The target is a necrosis-inducing factor-domain-containing protein from Sordariales.

Target sequence: MRPPALLVALAIAALVATKTARASSINDCGDTTWEDHTSGASPSASDCMNLAANIVGGGTWTFESGGTQFQIAQKDTCAFGVQTACMPQHCPKGGILVKIGNQDIIDLIHGAVDRFTWNSDKVGSAGLMNCSELGDDHPIPVLWGIYHNS

Starting minibinder sequence: MKELYPEEGIGILFEGGRLWVRVRFGKSFFEPPVADATEEEAREIAASPEFQRLLRENAAELREHPSDPDLQASFQAKAQAGAEALLAELRQ

Predicted starting complex, target first:
Amino acid sequence: MRPPALLVALAIAALVATKTARASSINDCGDTTWEDHTSGASPSASDCMNLAANIVGGGTWTFESGGTQFQIAQKDTCAFGVQTACMPQHCPKGGILVKIGNQDIIDLIHGAVDRFTWNSDKVGSAGLMNCSELGDDHPIPVLWGIYHNS
Amino acid sequence: MKELYPEEGIGILFEGGRLWVRVRFGKSFFEPPVADATEEEAREIAASPEFQRLLRENAAELREHPSDPDLQASFQAKAQAGAEALLAELRQ
Repeated sequence: MRPPALLVALAIAALVATKTARASSINDCGDTTWEDHTSGASPSASDCMNLAANIVGGGTWTFESGGTQFQIAQKDTCAFGVQTACMPQHCPKGGILVKIGNQDIIDLIHGAVDRFTWNSDKVGSAGLMNCSELGDDHPIPVLWGIYHNS
Repeated sequence: MKELYPEEGIGILFEGGRLWVRVRFGKSFFEPPVADATEEEAREIAASPEFQRLLRENAAELREHPSDPDLQASFQAKAQAGAEALLAELRQ
């Protein structure tokens, strides 16, 4: 006697495992500083968590140094953006291509929500980290932000 | 990454036993992973006119709204489905 429910359960589990196996975690950046910018004008933490959930499939974004902030992704009230930073005595040249991975962004959003929603359901944050230059992986200082999507 | 199909608006690439695709937004671009594959399999997929057309068609909407993560995920999912179908044919 063969239980048909067991065969169906195995097939469903295989399909779920296949979907989760296609998620990918890409890191192109190192450790970050943390600034709390949370205010009444900040995005909702749940929208930021939904932004992070939407990018779990994986990927890397490449953006150019020397420009204004590049908004990588948004979800409802929440936006995430980057620009190259200028440290004292070290400013990256314009025209350099810099990478940031999906897991870098996810970790920043989760970290900011964990750190800065203690008194509200809103979160705003920024920080400084080094991200890899496209090609030779030279560390480039990057300023990231979590802010209200206009 | 090793570029297998260079085109101005889209790309198909290989690195680390994975097929990747690219959508370009001016000087910026988004490169999601698509499938685990050998380099030989990735080159066969990159040579497929059907796969190239699938990327072009799905990149067009994303390029109009480059920061929309639903469109980012949709582009990746469409590329994944197309690549998996081709891999299934190659592996028979």

All structures and binding effects described here are computed predictions, not experimental measurements.

What happens when binder Phe30, in a strand, becomes histidine (F30H)? The substitution is expected to reduce affinity. Phe30 rests against the target's Gly59 and Trp61, whereas the variant cannot be placed reliably on the target. Histidine keeps a flat ring but is smaller and more polar, so it probably makes a poorer partner for the broad face of tryptophan. The starting design remains the parent sequence.

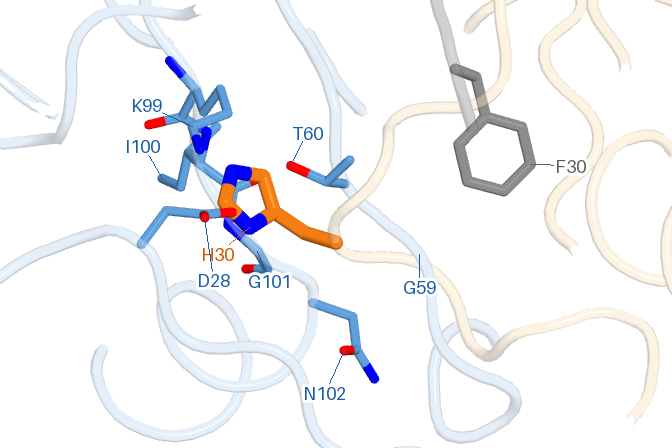
F30H laid onto the earlier pose near target Gly59 and Thr60, with the old side chain gray, the new one orange and target residues blue. Only one of the repeated predictions is pictured each time, with dashes for its possible hydrogen bonds; a bond that most other predictions lack is treated as absent in the text.

How does F29K, one step back along the binder strand, fare? It is expected to reduce affinity and is dropped. Phe29 pairs its backbone with target Thr62 and lays its ring against Thr62 and Leu134. With lysine, no dependable binding arrangement emerges. A plausible reason is that a flexible, charged side chain covers this largely nonpolar patch poorly.

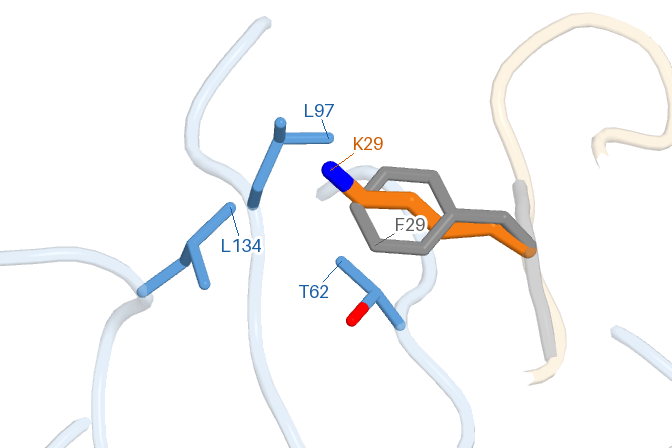
F29K laid onto the earlier pose beside target Thr62, Leu97 and Leu134.

What about leucine at the same position, F29L? Reduced affinity is again expected, so Phe29 stays. Leu29 keeps both the backbone hydrogen bond and the packing with target Thr62, but it does not reach Leu134. Taken with the lysine result, this suggests that nonpolar character preserves the pose, while the larger phenyl ring covers more of the surface.

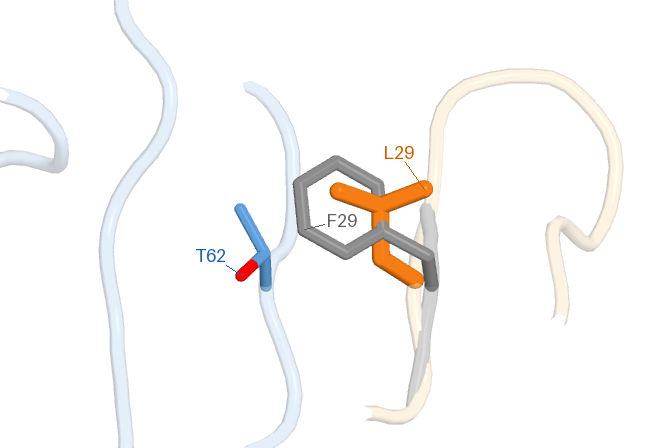
F29L beside target Thr62, with the old binder laid onto the new pose.

What follows from K27D, which reverses a charge in a binder loop? This variant is expected to have lower affinity than the parent sequence and is set aside. Lys27 lies against target Glu64. Asp27 still touches that residue, but now two negative groups sit close together, and their repulsion is the likely cost.

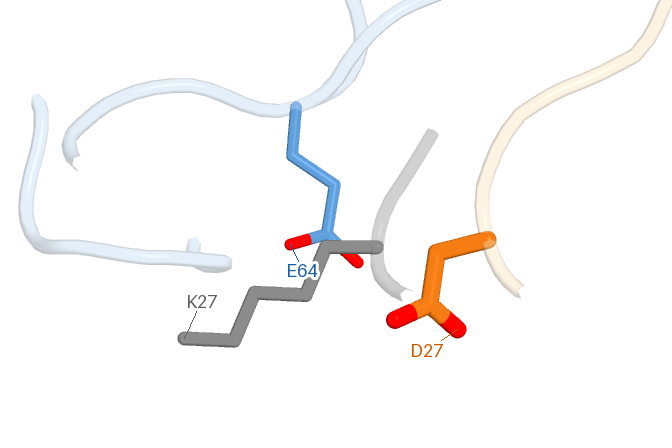
K27D next to target Glu64.

How does the binder respond to E31M in its contacting strand? Expected affinity falls sharply, and Glu31 is retained. Glu31 forms a backbone hydrogen bond with target Thr60, while the methionine variant has no trustworthy pose. Methionine could offer the same backbone atoms, so that contact does not explain the large loss. The charge or polarity of glutamate may matter in some indirect way.

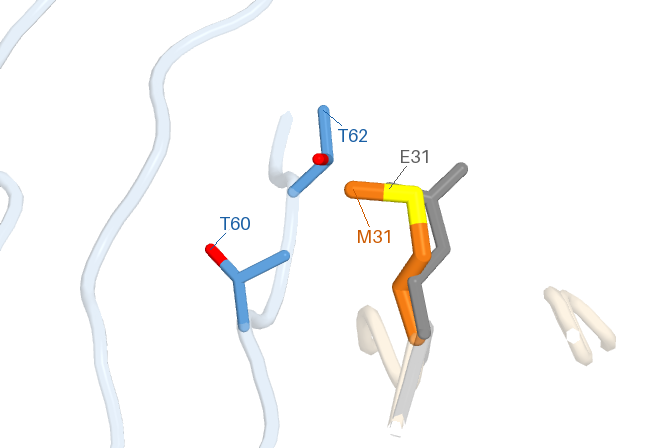
E31M laid onto the earlier pose near target Thr60 and Thr62.

What does valine do in place of binder Phe30 (F30V)? A large reduction in affinity is expected, and the parent sequence stands. The arrangement in which Phe30 meets target Gly59 and Trp61 is no longer predicted with confidence. Valine is nonpolar and well suited to strands, but it is short and has no ring. Since it fares worse than histidine did, size and flatness appear to matter here as well as hydrophobicity.

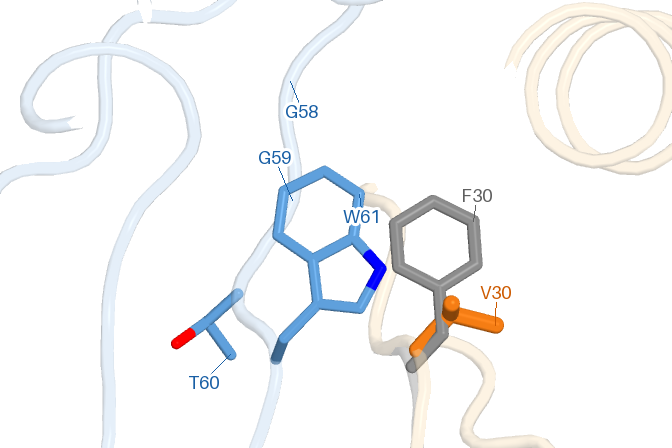
F30V laid onto the earlier pose near target Gly58, Gly59, Thr60 and Trp61.

What is the effect of V34L, in a neighboring binder strand? The substitution is expected to reduce affinity and is not kept. Val34 hydrogen-bonds to target Arg22 through its backbone, and with leucine the placement of the binder becomes uncertain. The contact itself offers no explanation, though valine's branching close to the backbone may support the local strand shape better.

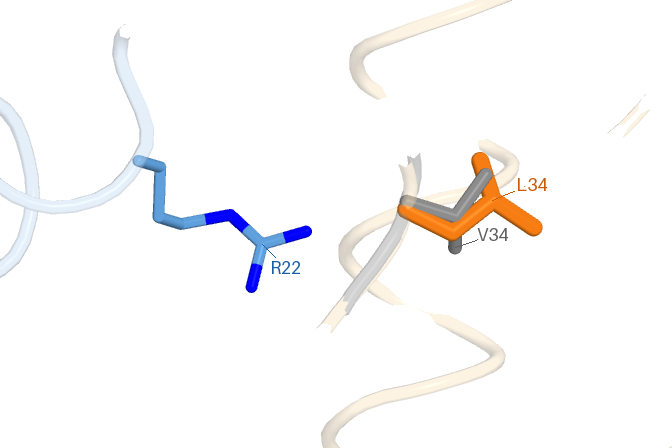
V34L laid onto the earlier pose beside target Arg22.

And Q80I, in the binder helix that faces the target? Affinity is expected to decline, so glutamine remains. Gln80 only grazes target Arg22, yet the isoleucine variant does not settle into a reliable pose. So light a contact explains little. Isoleucine may be unsuitable because it cannot hydrogen-bond through its side chain in this polar neighborhood, and it is also less favorable in helices.

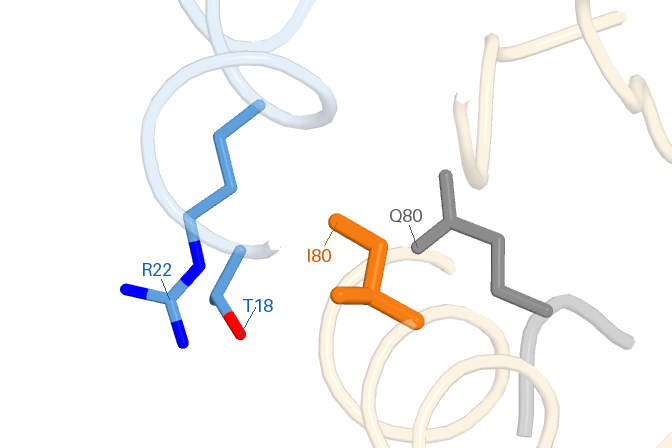
Q80I near target Thr18 and Arg22.

What comes of K78E, a charge reversal in the same helix? It is expected to enhance affinity, and this variant becomes the parent sequence. Neither Lys78 nor Glu78 makes a lasting contact with the target, so the interface gives no direct explanation. The negative charge might complement the target's Lys19 and Arg22 from a distance, or it might steady the binder's own helix.

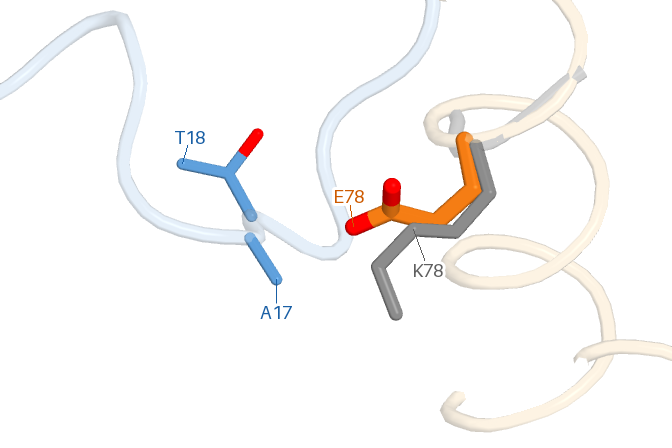
K78E with target Ala17 and Thr18.

How does arginine perform at binder position 30 (F30R)? It is expected to reduce affinity greatly and is discarded. Whereas Phe30 sits against target Gly59 and Trp61, the arginine variant yields no credible complex. Arginine can stack on tryptophan in other settings, but its charge and flexibility seem ill suited here. The histidine, valine and arginine results together suggest that this site favors a large, nonpolar ring.

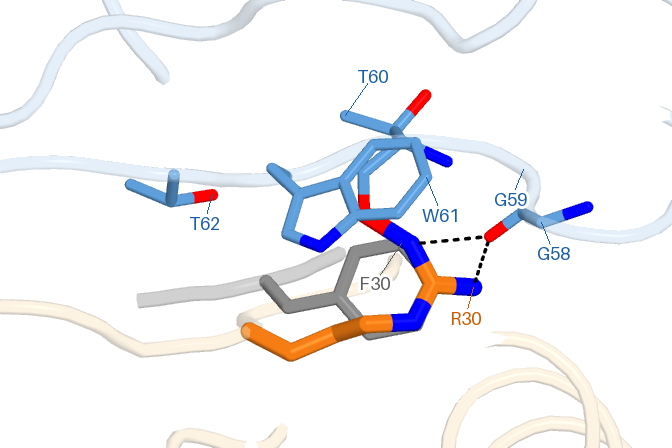
F30R laid beside the target stretch from Gly58 to Thr62.

What happens with D68N, in the binder loop leading into the helix? Enhanced affinity is expected, and Asn68 joins Glu78 in the parent sequence. Asp68 has no persistent target contact, while Asn68 brushes against Gln74. Meanwhile, binder Ser67 gives up a side-chain hydrogen bond to Gln74. These changes do not readily account for the gain, although replacing a charge with a neutral amide may make it easier for the loop to shed water as it approaches the target.

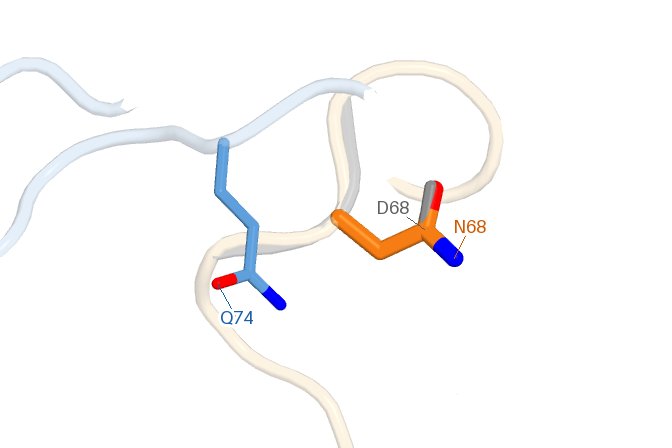
D68N beside target Gln74.

What does P69S do at the start of that binder helix? The substitution is expected to enhance affinity substantially and is carried into the parent sequence. Pro69 simply leans against target Asn54 and Gln74. Ser69 stays against Asn54 and hydrogen-bonds to it, and it also bonds to the backbone of Gln74 through both its own backbone and its side chain. Proline has neither a backbone NH nor a hydroxyl, so serine probably gains by satisfying polar groups that the ring could only cover. Elsewhere, binder Asp70 settles against target Lys75 and binder Gln76 bonds to the backbone of target Gly58, while binder Phe30 loses touch with target Gly59.

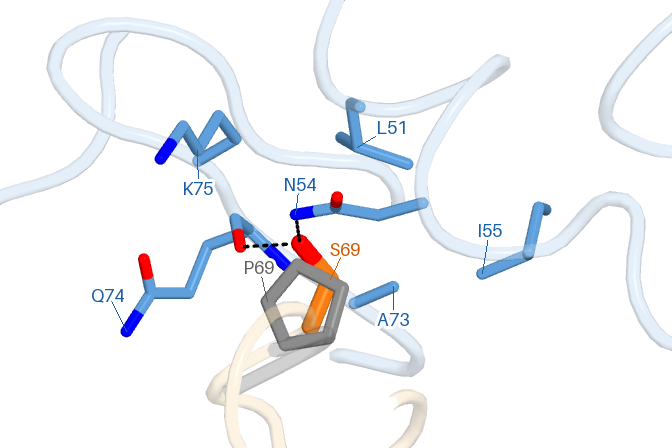
P69S among target Leu51, Asn54, Ile55, Ala73, Gln74 and Lys75.

How does A73G, a turn further along the binder helix, compare? Expected affinity is essentially unchanged, so Ala73 stays. Alanine and glycine both make only glancing contact with target Asn54. In the variant, binder Phe30 regains target Gly59 and binder Ala77 meets target Lys19, without a net benefit. The methyl group may contribute little, or glycine's flexibility may offset the added contacts.

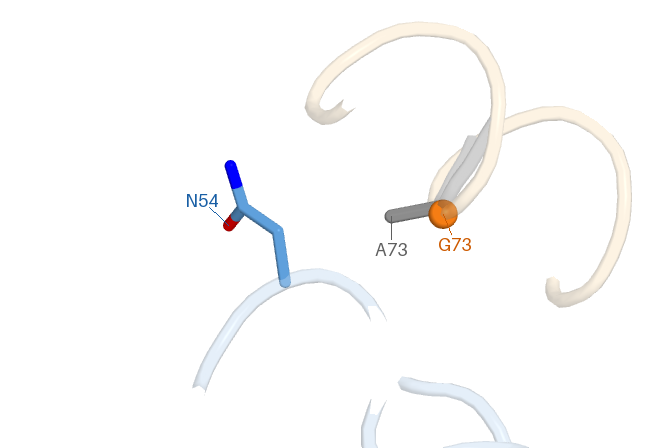
A73G near target Asn54.

What results from R18K, in another binder strand? Little change in affinity is expected, and the parent sequence keeps arginine. Arg18 hydrogen-bonds to target Ser24, whereas Lys18 holds no steady contact. That bond therefore seems to be worth little, as is common for exposed hydrogen bonds that compete with water. Both residues are positive, so the role of charge here is untested.

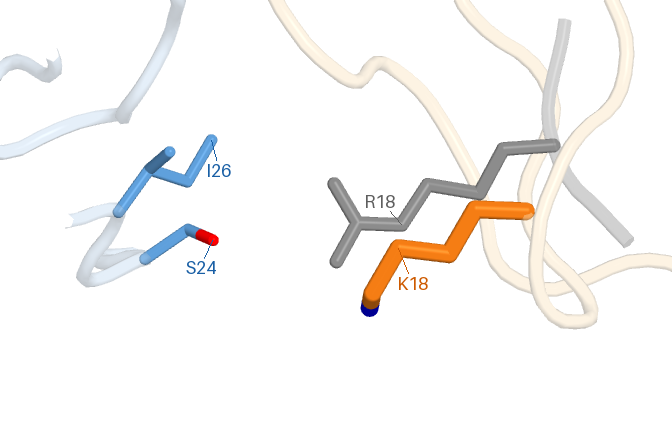
R18K near target Ser24 and Ile26.

What about proline at binder position 27 (K27P)? The variant is expected to bind about as well as the parent sequence and is not adopted. In the current parent sequence, Lys27 both touches target Glu64 and forms a salt bridge with it. Pro27 keeps only the packing. Alongside K27D, this suggests that avoiding a negative charge matters more than supplying a positive one, although proline might also compensate by stiffening the loop.

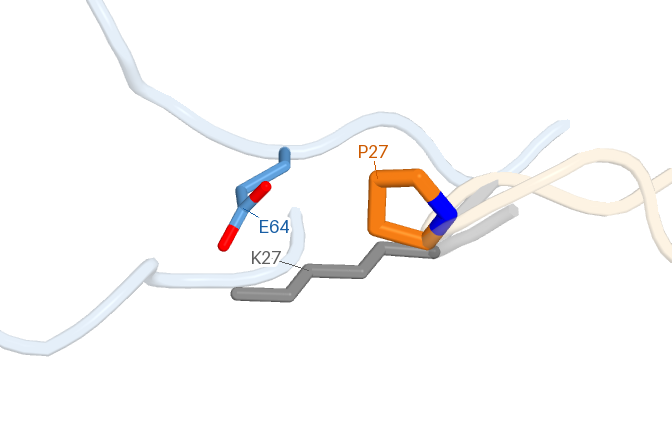
K27P next to target Glu64.

How does A77E fare on the binder helix? Affinity is expected to stay about the same, and alanine is kept. Ala77 fits against target Thr20, while Glu77 only skims Arg22 and forms no salt bridge. Binder Gln76 and Gln80 lose their contacts with target Ala21, and Gln80 loses its hydrogen bond to the backbone of Arg22. Since these losses carry no clear penalty, this part of the interface may be adaptable.

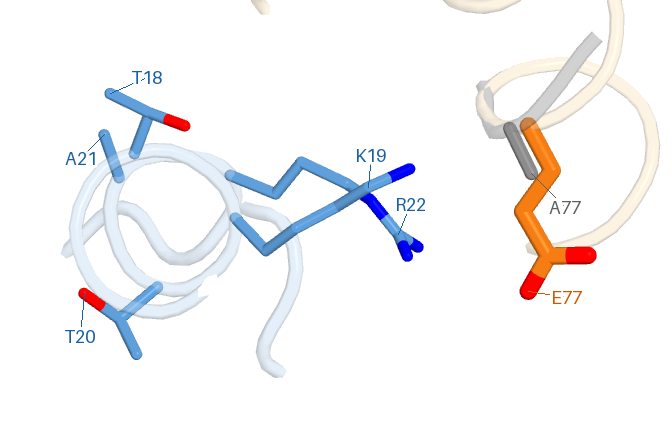
A77E beside the target stretch from Thr18 to Arg22.

The best design overall carries K78E, D68N and P69S. It is expected to have much higher affinity than the starting design, and its interface is predicted with confidence.

Final minibinder sequence: MKELYPEEGIGILFEGGRLWVRVRFGKSFFEPPVADATEEEAREIAASPEFQRLLRENAAELREHPSNSDLQASFQAEAQAGAEALLAELRQ

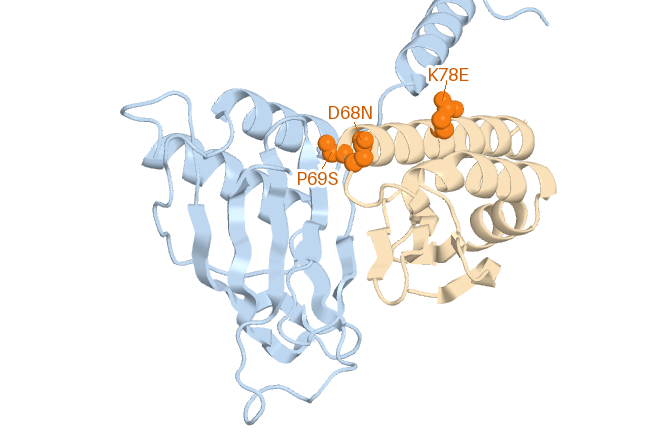
The whole final complex, with the target pale blue, the binder pale orange and the side chains that differ from the start shown as orange spheres.

For this target, the predictions favor a binder strand that pairs with Thr60 and Thr62 through the backbones of binder Glu31 and Phe29. They favor phenylalanine at position 29 over lysine or leucine, and phenylalanine at position 30, against target Trp61, over histidine, valine or arginine. Glu31 and Val34 are preferred to methionine and leucine, respectively, for reasons the contacts leave unclear. Position 27 accepts lysine or proline, but a negative charge beside target Glu64 is best avoided.

Around target Asn54, Gln74 and Lys75, the predictions favor polar groups that can hydrogen-bond. Serine at binder position 69 gives the largest predicted gain, with a free backbone NH and a small hydroxyl side chain where proline offers neither. It is flanked by Ser67 pairing with target Gln74, a neutral Asn68, and Asp70 forming a salt bridge with target Lys75. Further along the binder helix, Gln72, Gln76 and Gln80 bond to the target's backbone, and glutamine is favored over isoleucine at position 80. Glutamate is favored over lysine at position 78 despite making no steady contact, while positions 18, 73 and 77 tolerate the substitutions tried with little change in expected affinity.